# A two-helix minibinder on a Ferrimonas protein

The starting design is an 85-residue minibinder that lays two helices against a nuclear transport factor 2 family protein from Ferrimonas. All structures and outcomes here are computed predictions, untested by experiment.

Target sequence: MSPTPQVAHVDPAALLLRRFVALYQQLDHGQLHRLGEVYHPQISFIDPLHRVEGLPALTHYFDGLYRRLKQCRVQIHDQLVQGDQAALYWTMEFNHPSLNHGDTVRLEGHSHLKFGALIHYHRDYFDAGQMLYEQLPLLGSVIRRVKLRVAP

Starting design: GSLRAIFEMAKMFYKGAEATLQQALRELFKALDRQKAAKRNTTDGKEIARLEKNIKELQDLIEEVEALLRNTQKVIRDLAEMLKN

The predicted pose of the binder on its target:
């Protein structure tokens, strides 16, 4: 009976994406210096509001919020990979005393990555409405009551 | 990743809510003034009683909207603090 060989065939894309997932699931303010382990120096990073070009600018972009938000967790739970592109699907959870009555805010999104040896393109897509769902009914209810009382 | 954009979008929502609540307050005060004017212009006891009830209900709703507005403004300040560079 021959032992099953330990095969070390590692697709370079798979290795890069594994490093990316590991970094992001452990990312905090103290780990921002490690972004260059996965990102190309000329990374193009895009989210719904901003486009950030270059690794120094990206590090600065993350720094402000990671410094102030201590309880942020990202779980990457699915990925689709083809050639030099990937889609990574994630859930982000964080806490802030002024949001969701201090309870965990949870939202879902995904990231489109393009890469060679390093990631040179990253675009985030997410559902911001998930953060606000509990506030919409309260505001609507109050406004409806106001309209009823001020109608001629 | 996109934490800044997330907090900016939350702030934008609360700023919109603030503007909406401020407009609602303006309309409530206008309605209150109309009821007070109508009360001054009548001597019918049944009409006076009805108008006093309406005035009280408007005043109660104004207080409720003012409390919600103060809370909304606090959230805006807290989010602005998170977004400082």
């Amino acid at each position: 009976m021959s032992p099953t060989p330990q095969v070390a065939h590692v697709d370079p894309a798979a290795l890069l994406l594994r490093r990316f997932v590991a970094l992001y699931q452990q990312l905090d303010h103290g780990q921002l210096h490690r972004l260059g382990e996965v990102y190309h120096p000329q990374i193009s990073f895009i989210d719904p509001l901003h486009r950030v070009e270059g690794l120094p600018a990206l590090t600065h972009y993350f720094d402000g919020l990671y410094r102030r938000l201590k309880q942020c967790r990202v779980q990457i739970h699915d990925q689709l990979v083809q050639g030099d592109q990937a889609a990574l699907y994630w859930t982000m959870e964080f806490n802030h005393p002024s949001l969701n009555h201090g309870d965990t805010v949870r939202l879902e999104g995904h990231s489109h990555l393009k890469f060679g040896a390093l990631i040179h393109y990253h675009r985030d897509y997410f559902d911001a409405g998930q953060m606000l769902y509990e506030q919409l009914p309260l505001l609507g209810s109050v406004i409806r009551r106001v309209k009823l009382r001020v109608a001629p | 990743g996109s934490l800044r954009a997330i907090f900016e979008m939350a702030k934008m929502f609360y700023k919109g809510a603030e503007a909406t609540l401020q407009q609602a307050l303006r309309e409530l005060f206008k309605a209150l003034d109309r009821q007070k004017a109508a009360k001054r212009n009548t001597t019918d006891g049944k009409e006076i009683a009805r108008l006093e009830k309406n005035i009280k209900e408007l005043q109660d709703l104004i207080e409720e909207v003012e409390a919600l507005l103060r809370n909304t403004q606090k959230v805006i300040r807290d989010l602005a603090e998170m977004l400082k560079n």

Near the binder's N-terminus, L3, I6 and F7 settle among hydrophobic target residues, including L65, M92, F94 and F126. The first helix continues along the target's helical stretch from L132 to V150. The second runs back, pairing E64 with target R145, passing the target loop at S98 and L99, and ending beside target R68.

Each round makes one mutation in the baseline, the best design so far.

## The second helix and its tail

Is predicted binding worse or better with L68Y? Better. Midway along the second helix, leucine rests against target V142. Tyrosine keeps that contact, reaches target L139 and hydrogen-bonds to its backbone. The gain plausibly comes from a ring that covers more hydrophobic surface and a hydroxyl that finds a polar partner, though contacts also shift along the first helix. Y68 joins the baseline.

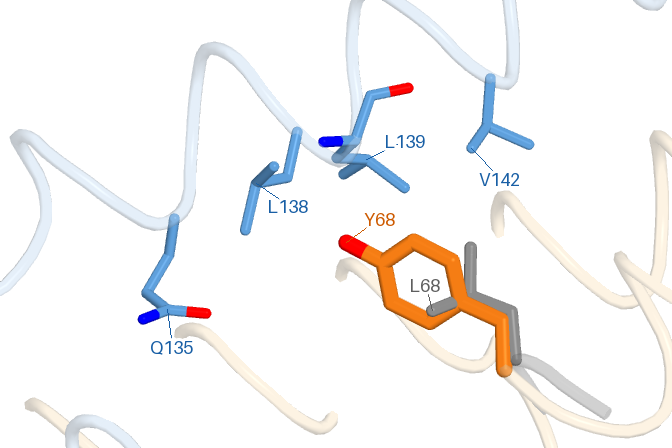
L68Y beside target Q135, L138, L139 and V142, with the old side chain gray, the new one orange and target residues blue. Dashes in these pictures mark polar contacts in a single prediction; the description keeps to bonds found in a majority of the models.

Does K84Q rate as positive, negative or null for predicted affinity? Null, most likely. In the binder's tail, K84 hydrogen-bonds to target R68 through its backbone, and glutamine does the same. The baseline keeps lysine.

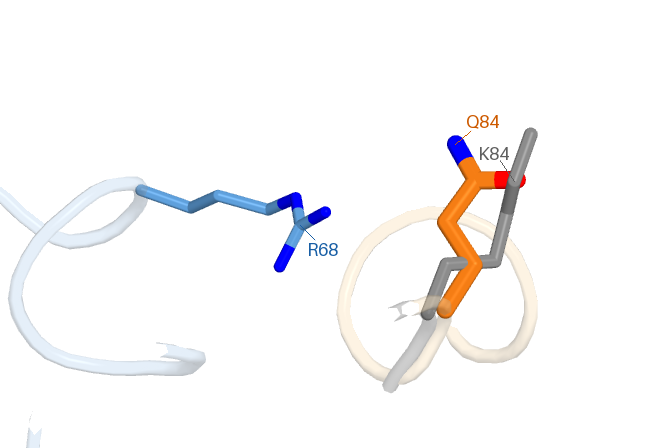
K84Q next to target R68.

Will the target be bound less tightly after K84Y? No, about as tightly, by prediction. Tyrosine makes no lasting contact, but the binder's neighboring N85 takes up a backbone hydrogen bond to target R68, which may compensate. The mutation is set aside.

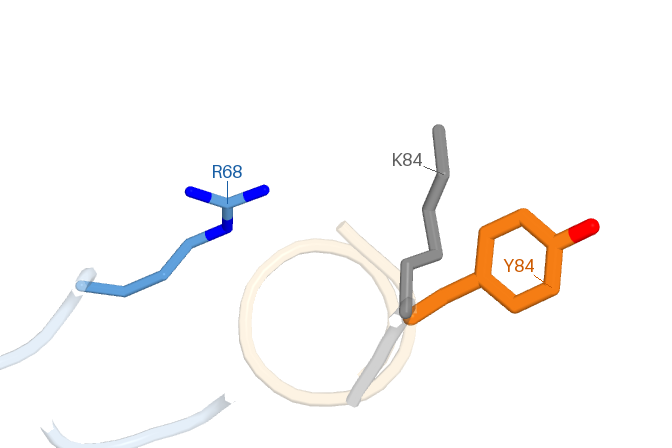
K84Y with target R68.

## Along the first helix

Is M9V worth pursuing? Not for binding, which is predicted to stay about the same. Methionine touches target L49, F126 and A128, while valine keeps the first two and trades A128 for M131. A smaller hydrophobic side chain seems adequate here, but M9 stays.

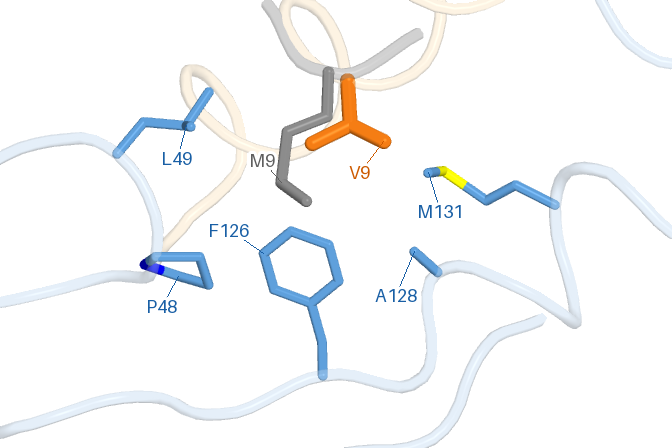
M9V among target P48, L49, F126, A128 and M131.

Does A19K make binding worse or better? Neither, in the model. Alanine has no persistent contact with the target, and the longer, charged lysine finds none either. The baseline is unchanged.

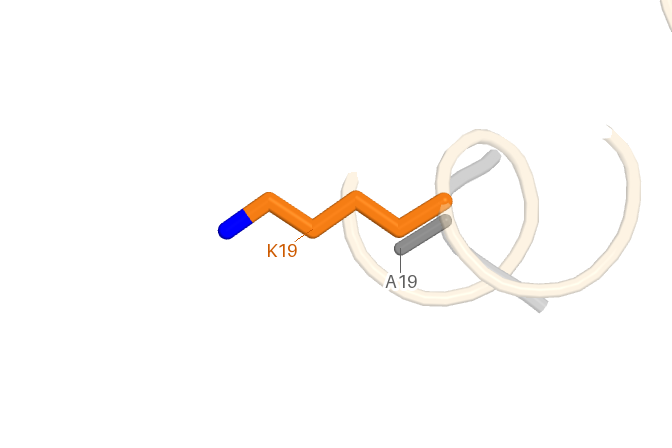
A19K, with no target residue near enough to draw.

Is I6M positive, negative or null for computed affinity? Most likely null. Isoleucine nestles against target M92, F94, L107, F126 and M131. Methionine reaches target W90 and lets go of F94, keeping the rest. Exchanging one aromatic neighbor for another looks like an even trade, and I6 remains.

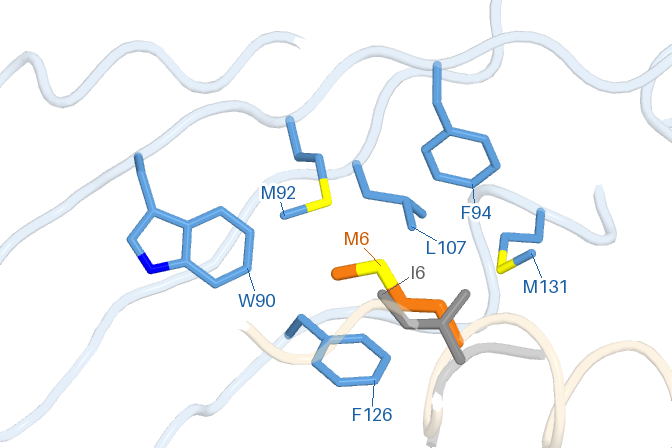
I6M surrounded by target W90, M92, F94, L107, F126 and M131.

Will F13L loosen the hold on the target? Yes, binding is predicted to weaken. Phenylalanine lies across target L132, Q135 and L136, whereas leucine reaches only the two leucines. The binder's Y14 picks up contacts with target Q135 and L136, apparently without making up for the ring. Hydrophobic character alone seems insufficient here, and F13 is retained.

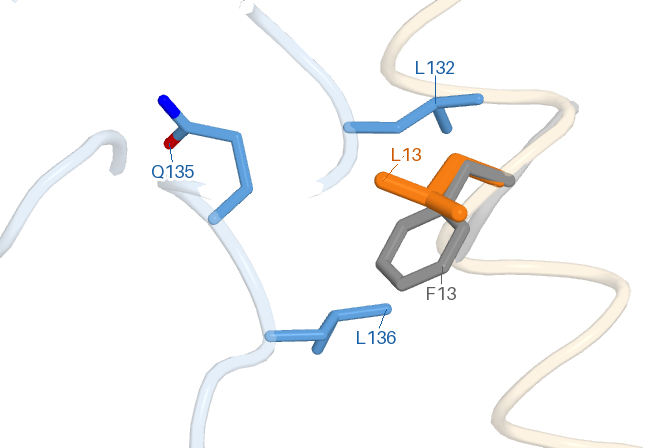
F13L against target L132, Q135 and L136.

## The binder's C-terminal end

Is L79M worth taking forward? Not for binding, where the prediction hardly moves. Late in the second helix, leucine leans on target L99. Methionine preserves that contact and adds target H96, while the binder's A5 loses touch with target F126. These changes may offset each other, and L79 stays.

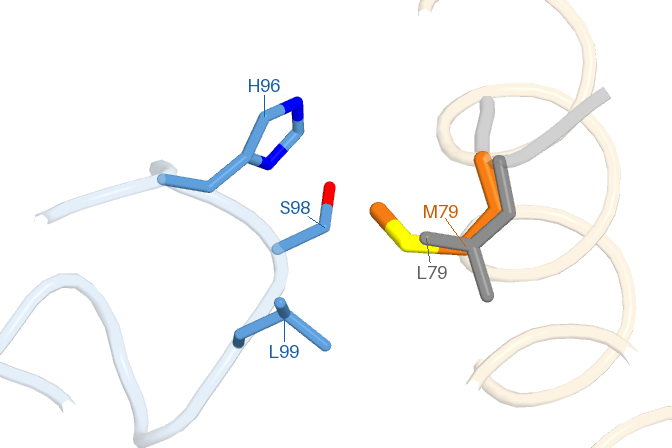
L79M near target H96, S98 and L99.

Is modelled binding worse or better with K84D? Neither. An acidic side chain might seem a natural partner for target R68, but aspartate forms only the backbone hydrogen bond that lysine already makes, with no salt bridge. The baseline stands.

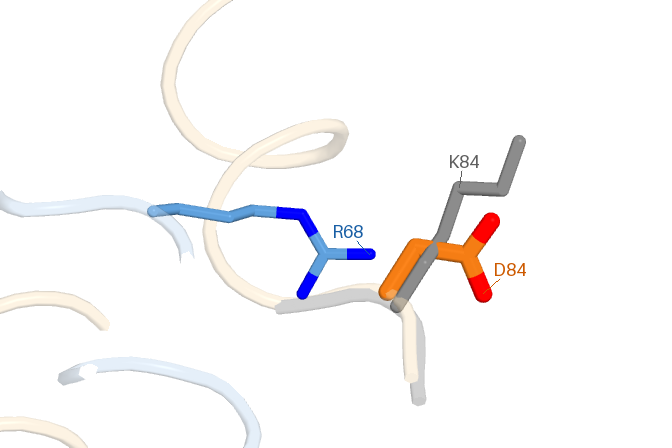
K84D alongside target R68.

## Facing the target's L132 and L136

How does F13D rate for predicted affinity? Negative, and by a wide margin. Where phenylalanine spans target L132, Q135 and L136, aspartate touches only L132. It probably pays twice, losing the ring's broad surface and placing a charge that prefers water beside leucines. New contacts elsewhere, including binder Y68 with target L138, do not rescue the design, so F13 stays.

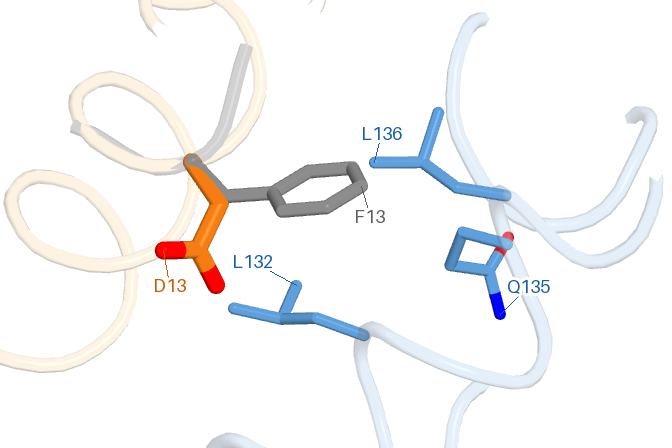
F13D facing target L132, Q135 and L136.

## Around the target's S98 and R68

Will the target be held less tightly after V75H? No, about equally tightly in the model. Valine, on the second helix, touches target S98, and histidine adds a hydrogen bond to it. Binder Y14 also bonds to that serine's backbone, but binder D78 loses its hold on the serine, and binder L79 shifts onto it from target L99. The contacts seem to be reshuffled with no net benefit, and V75 remains.

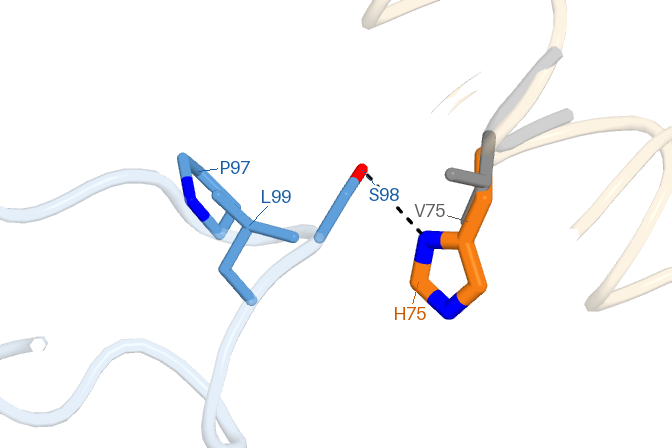
V75H beside target P97, S98 and L99.

Is K84R worth pursuing? Not for binding, which is expected to be unchanged. Arginine keeps lysine's backbone hydrogen bond to target R68 and brings its own positive charge close to that residue, at no evident cost. Lysine stays in place.

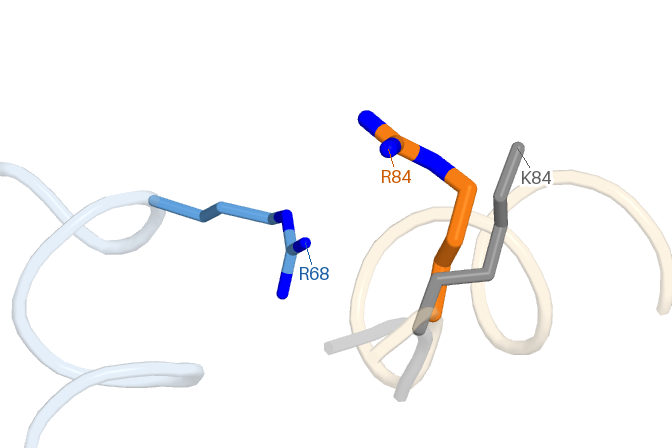
K84R close to target R68.

Does binding get worse or better with K84L? Neither, as computed. The hydrogen bond to target R68 survives the switch from a charged side chain to a hydrophobic one, as befits a bond made by the backbone. Leucine is not adopted.

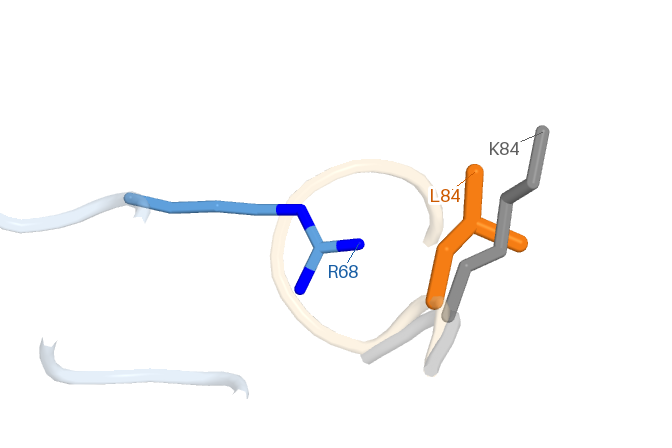
K84L shown with target R68.

## Beyond the contact surface

Is N54K positive, negative or null for predicted affinity? Positive, most likely. Neither asparagine nor lysine at this second-helix position makes lasting contact with the target, so the contacts do not explain the result. Lysine generally suits a helix better than asparagine and might steady the binder, but that is conjecture. K54 joins Y68 in the baseline.

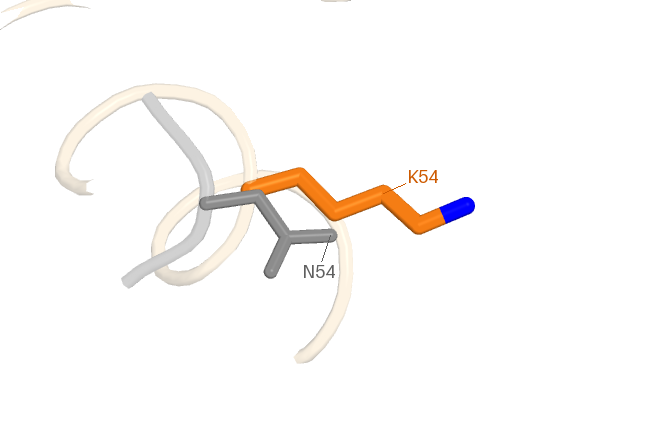
N54K, with no target residue within drawing distance.

Will K30E weaken binding? No, the predicted strength is about the same. The mutation reverses a charge on the first helix, but neither lysine nor glutamate engages the target. The baseline keeps K30.

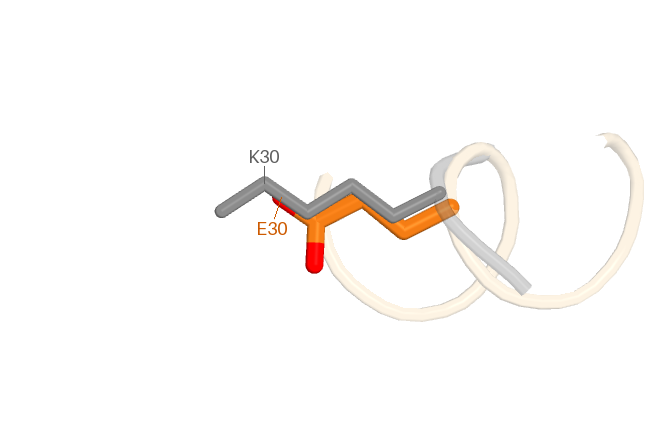
K30E, too far from the target for any of its residues to be drawn.

Is Q35N worth keeping? Not for binding, which is essentially unchanged in the model. This shortens an amide side chain on the first helix that has no regular target partner before or after. Q35 stays.

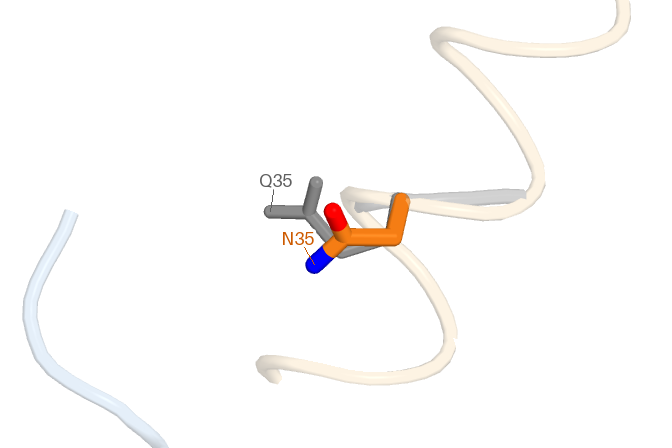
Q35N, with no target residue close enough to show.

## The interface as a whole

The best design carries L68Y and N54K, and is predicted to bind far better than the start.

Final design: GSLRAIFEMAKMFYKGAEATLQQALRELFKALDRQKAAKRNTTDGKEIARLEKKIKELQDLIEEVEAYLRNTQKVIRDLAEMLKN

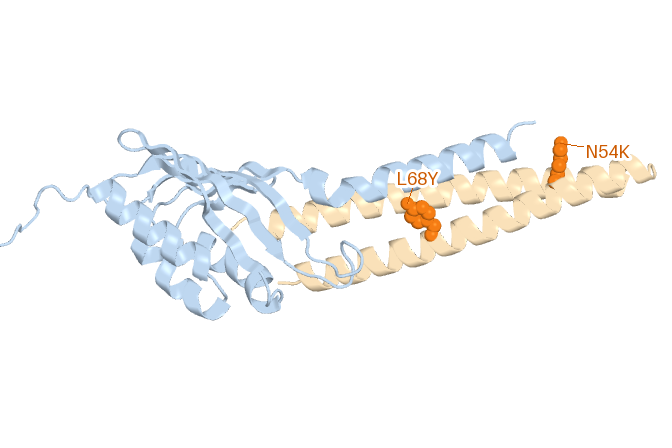
The final complex, with the target pale blue, the binder pale orange and the side chains changed by L68Y and N54K as orange spheres.

The predictions favor a binder with a long hydrophobic face and a large aromatic side chain at position 13. Phenylalanine there beats leucine and far outperforms aspartate, suggesting that both a smaller side chain and a negative charge are best avoided against target L132 and L136. At binder position 68 they favor tyrosine, which can lie against target L139 and V142 while hydrogen-bonding to the backbone. They also prefer lysine to asparagine at position 54, away from direct contact.

Binder positions 6, 9 and 79 each accept the alternative hydrophobic residue tried. The binder's L3, F7, L28 and L61, and the salt bridge from E64 to target R145, also support the modelled interface, though no round tests them. The substitutions at binder positions 19, 30, 35, 75 and 84 offer no predicted gain, even where they add a contact. Above all, the predictions favor keeping F13 and Y68 against the target's hydrophobic helical surface.